# Minibinder substitutions against a Chloroflexota Fur family transcriptional regulator

Target, a Fur family transcriptional regulator from Chloroflexota: MPASDDAARLRKQGYRLTPQRLIVLDVVKRGEGHLTADEVHAAVVPQHPYINIATIYRTLQWLQDVGLVAPLAIGTGPLRYEYVWGETHHHLVCQDCGYEQEIGDDILLALKEQLQSRYAFSAQLHHLAIPGRCSACQQNTDSKDARPAQEHDV

Starting minibinder: PVEHSFSYRQEGDYIRFRIRAVEGEKSVEVYLLEPVDLSDAEEIGREHAEDLAEDFEEYLKRQ

Predicted structure:
Amino acid sequence: MPASDDAARLRKQGYRLTPQRLIVLDVVKRGEGHLTADEVHAAVVPQHPYINIATIYRTLQWLQDVGLVAPLAIGTGPLRYEYVWGETHHHLVCQDCGYEQEIGDDILLALKEQLQSRYAFSAQLHHLAIPGRCSACQQNTDSKDARPAQEHDV
Amino acid sequence: PVEHSFSYRQEGDYIRFRIRAVEGEKSVEVYLLEPVDLSDAEEIGREHAEDLAEDFEEYLKRQ
Repeated sequence: MPASDDAARLRKQGYRLTPQRLIVLDVVKRGEGHLTADEVHAAVVPQHPYINIATIYRTLQWLQDVGLVAPLAIGTGPLRYEYVWGETHHHLVCQDCGYEQEIGDDILLALKEQLQSRYAFSAQLHHLAIPGRCSACQQNTDSKDARPAQEHDV
Repeated sequence: PVEHSFSYRQEGDYIRFRIRAVEGEKSVEVYLLEPVDLSDAEEIGREHAEDLAEDFEEYLKRQ
């Protein structure tokens, strides 16, 4: 199932895929990690110097609105963007080392049900970055906390 | 004034567009590969060329 079929699907829904939208999407798709808007711009400029940073921001927002990219907040740094394959997934992100693990949507469905039942709130959980500490960082004796790790089930 | 042009060819299930915008000695050229029907390629290529020309014109004004 090729990821490039997203363009055809969006055109059938009536969206206009301008060259700048296609160029930025390609850069995000080719990125192996998550790119900031500045990194996307730096990747675009060598071939397309006419595209400025303001255009990058607006284009990333548009791609997010149509569901092709998703923002990810890692620590206090700028937002990073990743290409979304059309499958809903979420991330556990280690705040110490940046290790990232994808998790399925099923655990968040349970959360969504509890939010509805306990708070009468219909949550829309599309793409989350859940901060924490990975097992390697929890085991690191150089931790400034220097306390025994709490026992938690995943 | 910015002139623009395009061409396209089918590459398997994809259409490859070549989009160009020119003003004087300055030009930009973009290649796009899209999974669109050949029957739509003329309209899509025209829209691409128009969009590129507008972007290029704005860029030249900022230079």

All structures and binding effects described here were computed, and none was checked by experiment.

## The binder's helix and third strand

I44->Y, in the binder's helix, was predicted to weaken binding greatly relative to the starting design, which served as the template. I44 had rested against target R11. The mutant could not be placed reliably, but an aromatic ring may have been too bulky beside that arginine.

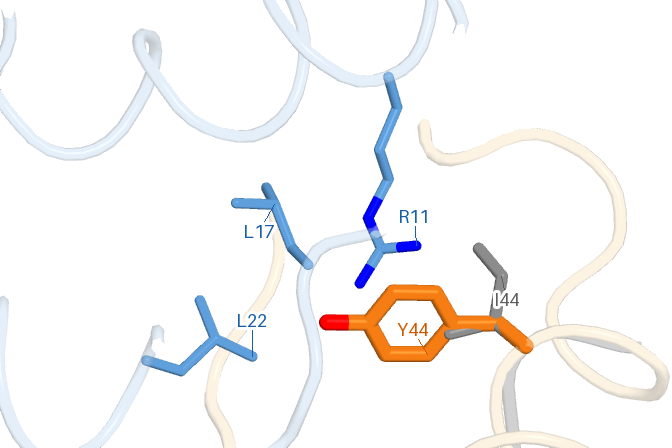
I44->Y overlaid on the template's pose near target R11, L17 and L22, with the old side chain gray, the new one orange and target residues blue. Throughout, dashed lines are the polar contacts of just the one model drawn; the discussion ignores those that don't recur across predictions.

With V28->A, L32->V, D51->E and R62->A together, the modelled interface deteriorated sharply. Strand residues V28 and L32 had covered target Y50 and the P19/L22 patch, respectively. On the helix, D51 had formed a salt bridge with target R16, while R62 was peripheral. Smaller side chains or a longer acid could have loosened the fit, though the mutant's position was uncertain.

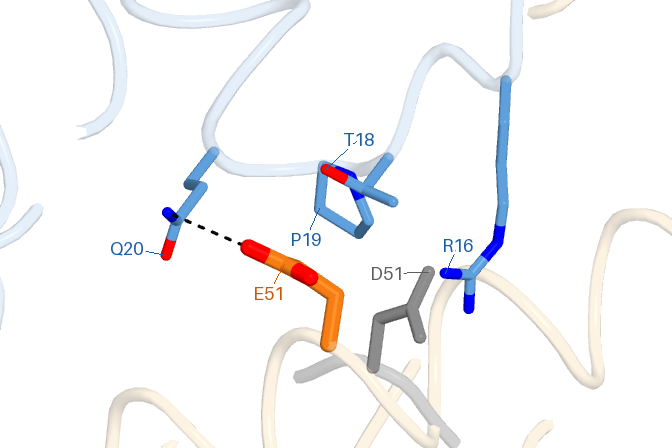
D51->E beside target R16, T18, P19 and Q20.

I44->M gave weaker predicted binding and no dependable pose. Methionine is hydrophobic too, so the contact with target R11 may have depended on isoleucine's compact, branched shape.

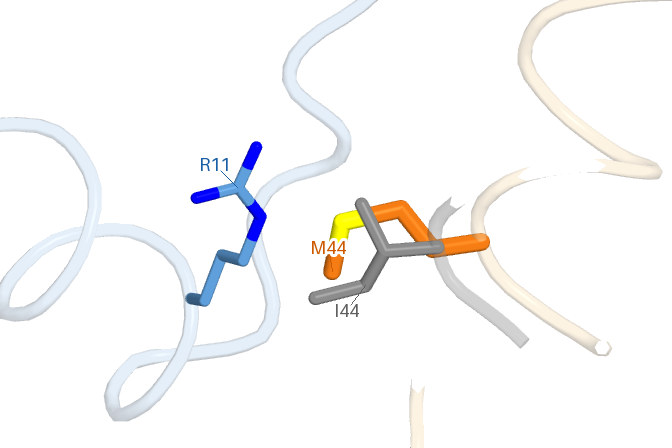
I44->M next to target R11.

Combining S27->V, V30->T, L32->I and L33->S on the third strand was predicted to weaken binding. S27 and L33 had no consistent contacts, whereas V30 had met target H48 and L32 had met target P19 and L22. Added polarity or altered branching might have disturbed this surface, but the binding geometry was unresolved.

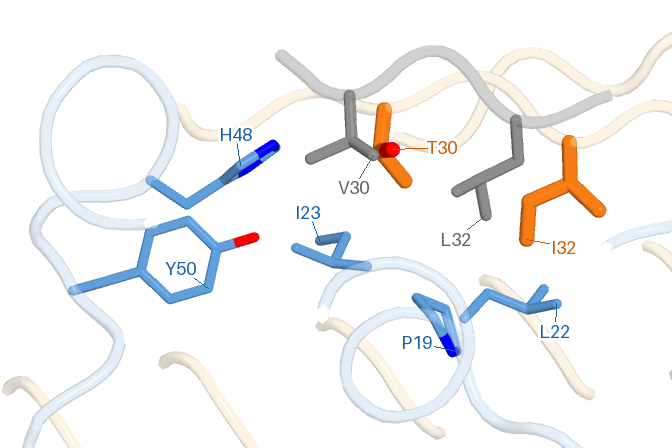
L32->I and V30->T facing target P19, L22, I23, H48 and Y50.

Predicted binding was much weaker for V36->K with Y59->M. Loop residue V36 had only grazed target R11, and helix residue Y59 had leaned on target Y50. Charge repulsion near the arginine and loss of an aromatic contact were both plausible causes, with no trustworthy pose to distinguish them.

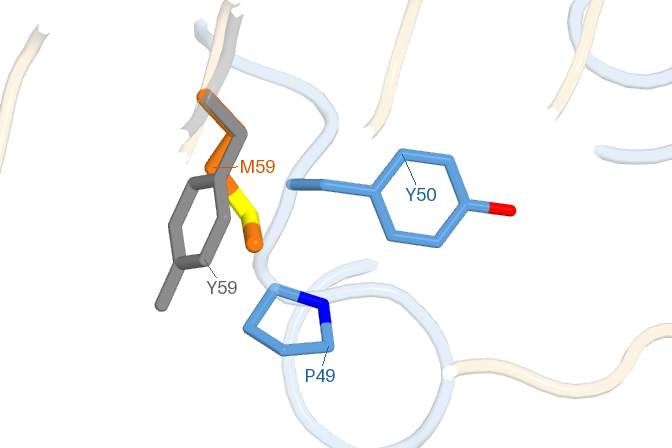
Y59->M overlaid on the template's pose near target P49 and Y50.

The mutant carrying L32->I, P35->E, I44->T and D51->F showed a large deterioration of the modelled interface. These substitutions altered the residues touching target P19/L22, S4, R11 and R16, respectively. Phenylalanine could not replace the salt bridge from D51, but with the placement uncertain, no single substitution could be blamed.

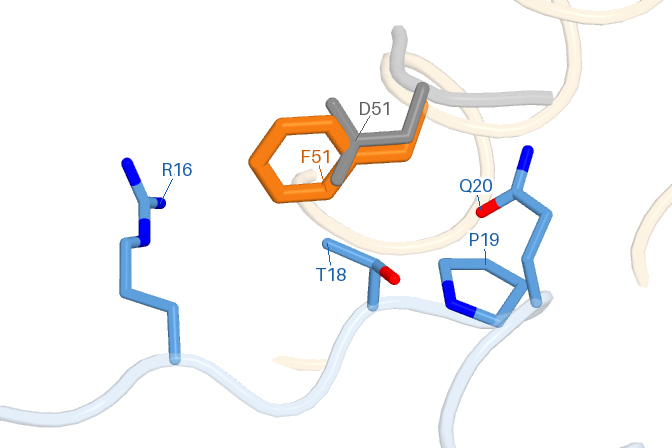
D51->F beside target R16, T18, P19 and Q20.

## The second strand and the contacts around R11, R16 and P19

Y14->S, on the binder's second strand, left predicted binding essentially unchanged, and the template was kept. Tyrosine had only brushed target S4, and serine made no lasting contact, suggesting that the ring contributed little at this stage.

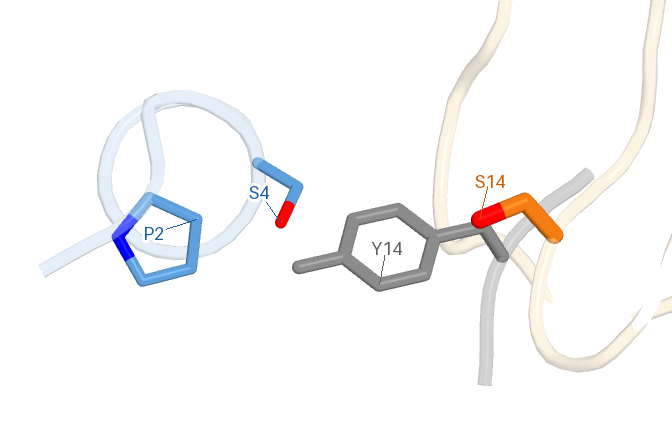
Y14->S near target P2 and S4.

Together, the helix substitutions I44->E, H48->Y, D51->A and D55->N were predicted to weaken binding substantially. The original residues had contacted target R11, P19, R16 and Y50, respectively. No convincing complex emerged. Although glutamate might in principle pair with R11, the set as a whole removed a hydrophobic contact and the acid facing R16.

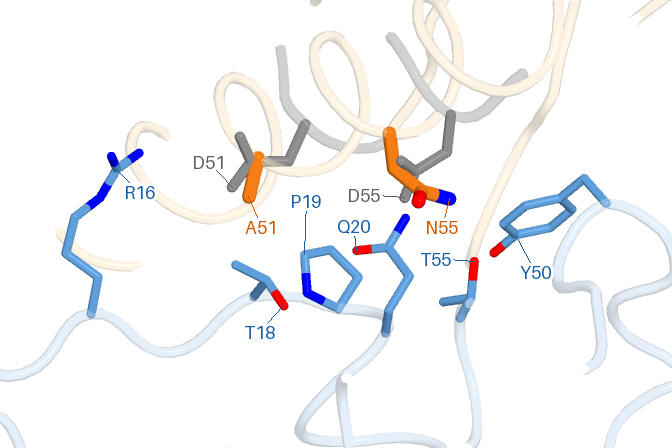
D51->A and D55->N with target R16, T18, P19, Q20, Y50 and T55.

The modelled interface also deteriorated severely with E34->K, I44->M, D51->K and Y59->L, leaving the pose in doubt. Binder E34 and D51 had formed salt bridges with target R11 and R16, so the lysines probably turned attraction into repulsion. The accompanying changes against target R11 and Y50 may have added to the loss.

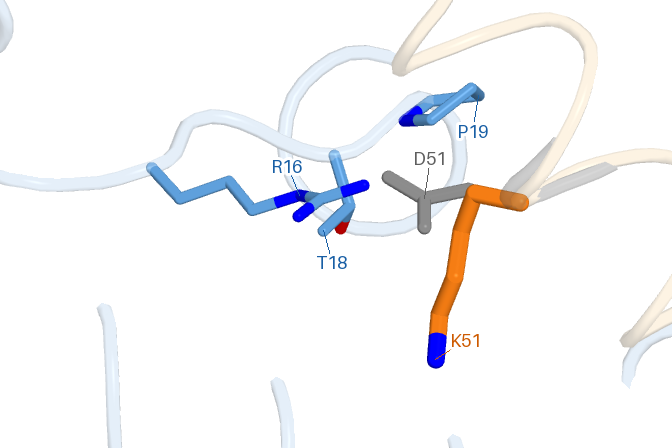
D51->K overlaid on the template's pose near target R16, T18 and P19.

Y14->L with L32->D made predicted binding far weaker, without a reliable placement. Since the light contact between Y14 and target S4 had been dispensable, suspicion fell on position 32. Aspartate would be costly to bury against the nonpolar target P19 and L22.

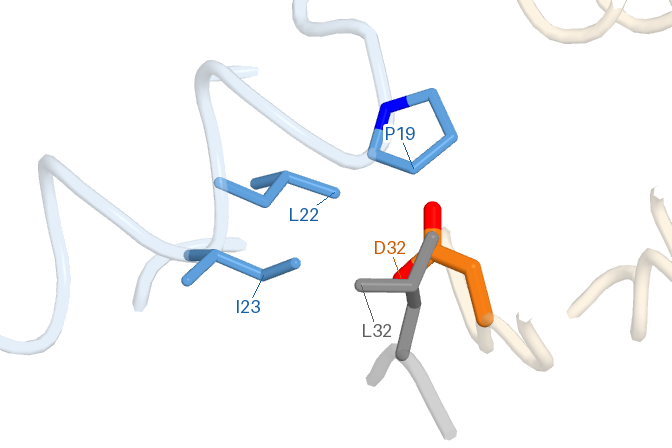
L32->D facing target P19, L22 and I23.

H48->D alone, in the binder's helix, was predicted to weaken binding greatly. The histidine had lain against target P19. The mutant's pose was undetermined, but a short, charged side chain would presumably cover proline less well than a flat ring.

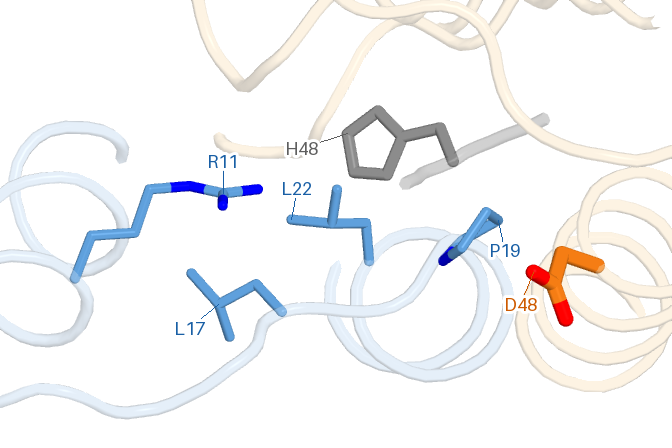
H48->D overlaid on the template's pose near target R11, L17, P19 and L22.

For L32->M with R62->K, the modelled interface deteriorated and the placement became uncertain. Both changes were conservative, and R62 had merely skimmed target Y50 and N52. The result hinted that target P19 and L22 suited leucine's particular shape, although position 32 was never changed alone.

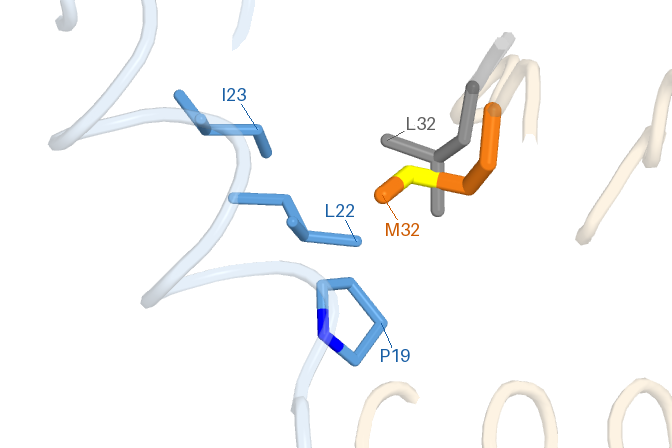
L32->M facing target P19, L22 and I23.

## The Y50 patch and the loop after the third strand

D55->N, on the binder's helix, produced much weaker predicted binding and no credible pose. Aspartate had sat against target Y50, and asparagine is nearly the same size. That contact did not explain so large an effect.

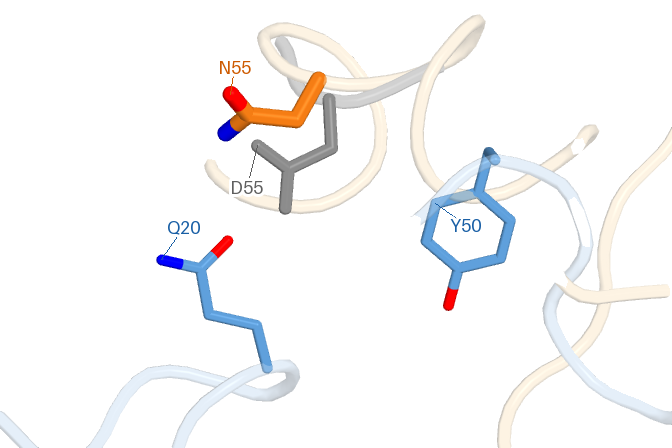
D55->N overlaid on the template's pose near target Q20 and Y50.

Pairing E34->V with V36->I was predicted to weaken binding considerably. E34, on the third strand, had formed a salt bridge with target R11 and touched target L22, while V36 had been marginal. Losing the charge pair seemed the likelier cause, though the complex could not be modelled with confidence.

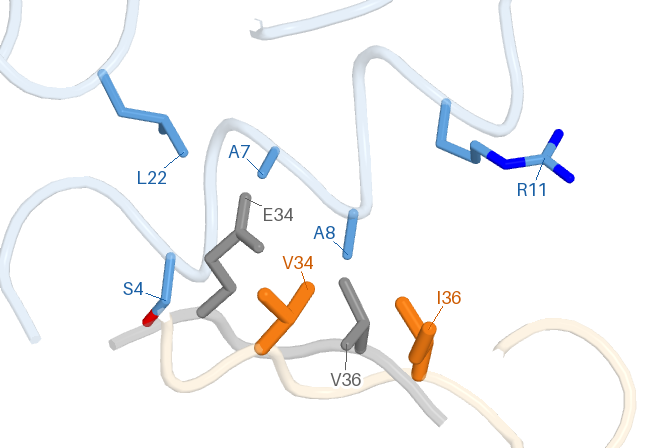
E34->V and V36->I near target S4, A7, A8, R11 and L22.

With P35->L and F56->Y, the modelled interface improved, and this mutant became the template. In the loop, P35 had touched target S4, whereas L35 reached target D5. On the helix, F56 had lacked a steady partner, while Y56 lightly met target Y50. Binder I19 also gained contact with target P19. The binder may have settled more snugly, but neither substitution could be credited separately.

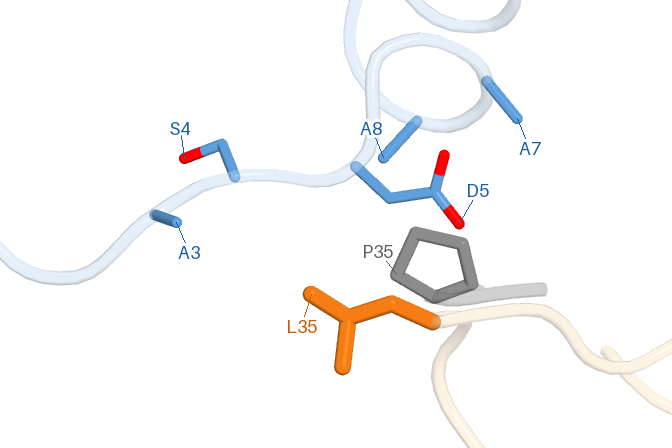
P35->L beside target A3, S4, D5, A7 and A8.

Predicted binding became far weaker when I44->E, E47->Y, H48->M and D55->Y were introduced into this template. In the starting design, these helix positions had contacted target R11, R16, P19 and Y50, respectively. The mutant had no well-defined pose, and replacing I44 and H48, both already sensitive to change, may have been enough to disrupt it.

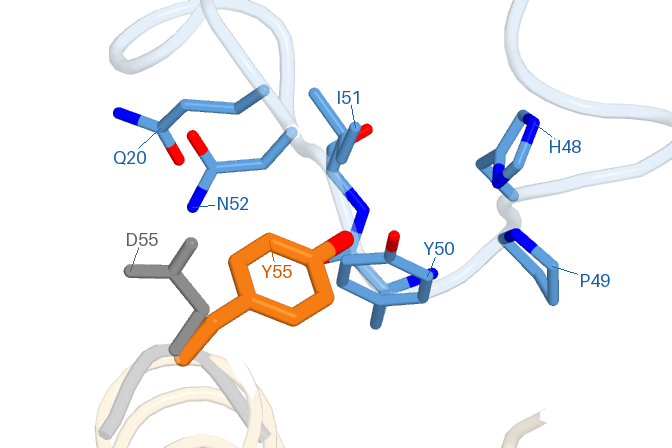
D55->Y overlaid on the template's pose near target Q20, Y50, I51 and N52.

The combination of R9->E, E25->D, V30->A and E43->R was predicted to strengthen binding and was carried forward as the template. Positions 9, 25 and 43 had no persistent target contact before or after. V30 had pressed against target H48, while A30 lightly touched target I23, H48 and Y50. Alanine may have eased the fit, but the contacts did not clearly account for the gain.

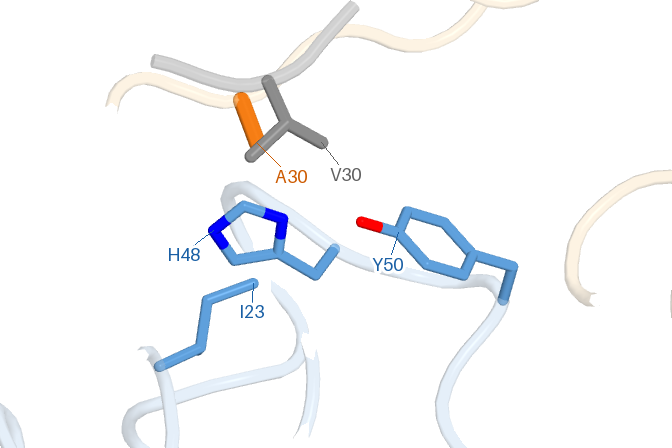
V30->A facing target I23, H48 and Y50.

D55->L gave stronger predicted binding and became the new template. Aspartate had by then made only glancing contact with target Q20 and Y50, whereas leucine nestled against both and against I51. A nonpolar side chain probably filled this site better and avoided burying a charge. The earlier asparagine had offered no such hydrophobic surface.

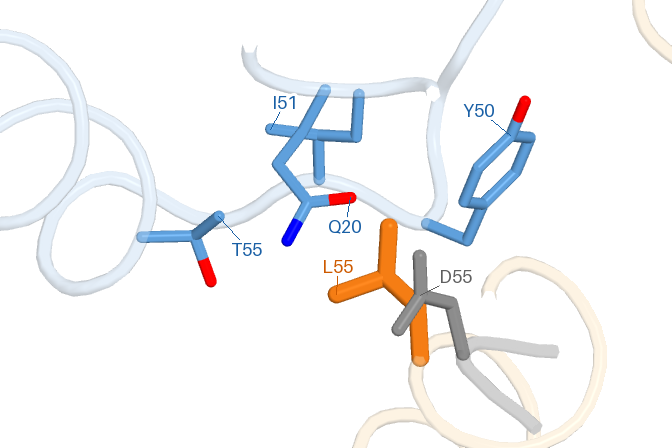
D55->L among target Q20, Y50, I51 and T55.

Y31->P with D37->E made no appreciable difference to predicted binding and was not retained. Neither original residue had a stable contact. P31, on the third strand, just reached target H48, and E37 in the loop remained unengaged. Binder E50 and E58 gained salt bridges with target R16 and R58, respectively. Meanwhile, the template's hydrogen bonds from binder Y14 to target D5 and from binder H48 to target R11 disappeared, as did the contact of binder I19 with target P19. These gains and losses may have cancelled.

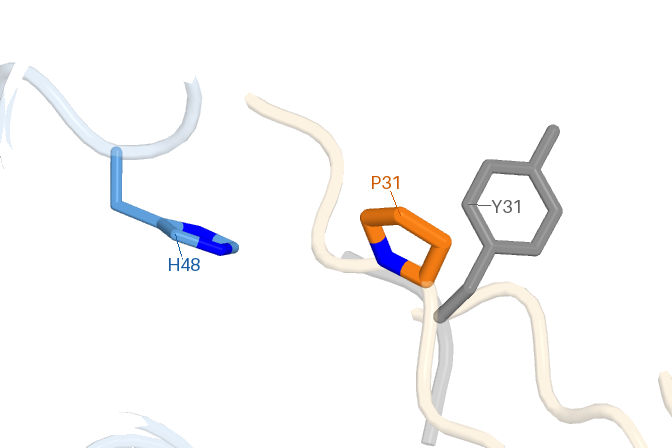
Y31->P near target H48.

## The interface as a whole

The best design carried R9->E, E25->D, V30->A, P35->L, E43->R, D55->L and F56->Y. It had a confidently modelled interface and much stronger predicted binding than the starting design.

Final minibinder: PVEHSFSYEQEGDYIRFRIRAVEGDKSVEAYLLELVDLSDAERIGREHAEDLAELYEEYLKRQ

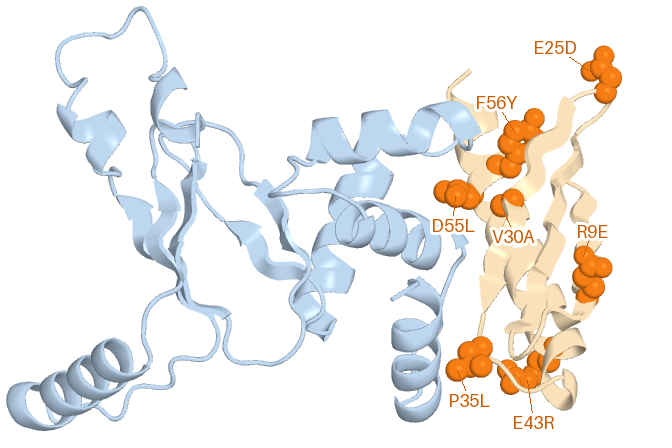
The final complex, with the target pale blue, the binder pale orange and side chains differing from the start shown as orange spheres.

The predictions favored nonpolar coverage of two target patches. Target P19 was met by binder I19 and L32, with L32 also covering target L22. Target Y50 was surrounded by binder V28, L52, L55 and Y59. Leucine at 55, which extended to target Q20 and I51, was the only substitution shown to help the modelled interface on its own.

The target's arginines were served by acids, with binder E34 pairing with R11 and binder D51 with R16. Target R11 was also contacted by the branched binder I44 and hydrogen-bonded to binder H48. At the edge, binder Y14 hydrogen-bonded to target D5, and the backbone of binder L33 to target S4.

The models argued against tyrosine or methionine at binder position 44, aspartate at 48 and asparagine at 55. Less directly, because those substitutions came in groups, they disfavored replacing L32 or Y59 and altering the acids at 34 and 51. Overall, they favored keeping both salt bridges and the closely fitted side chains around target R11 and P19, while placing leucine against target Y50.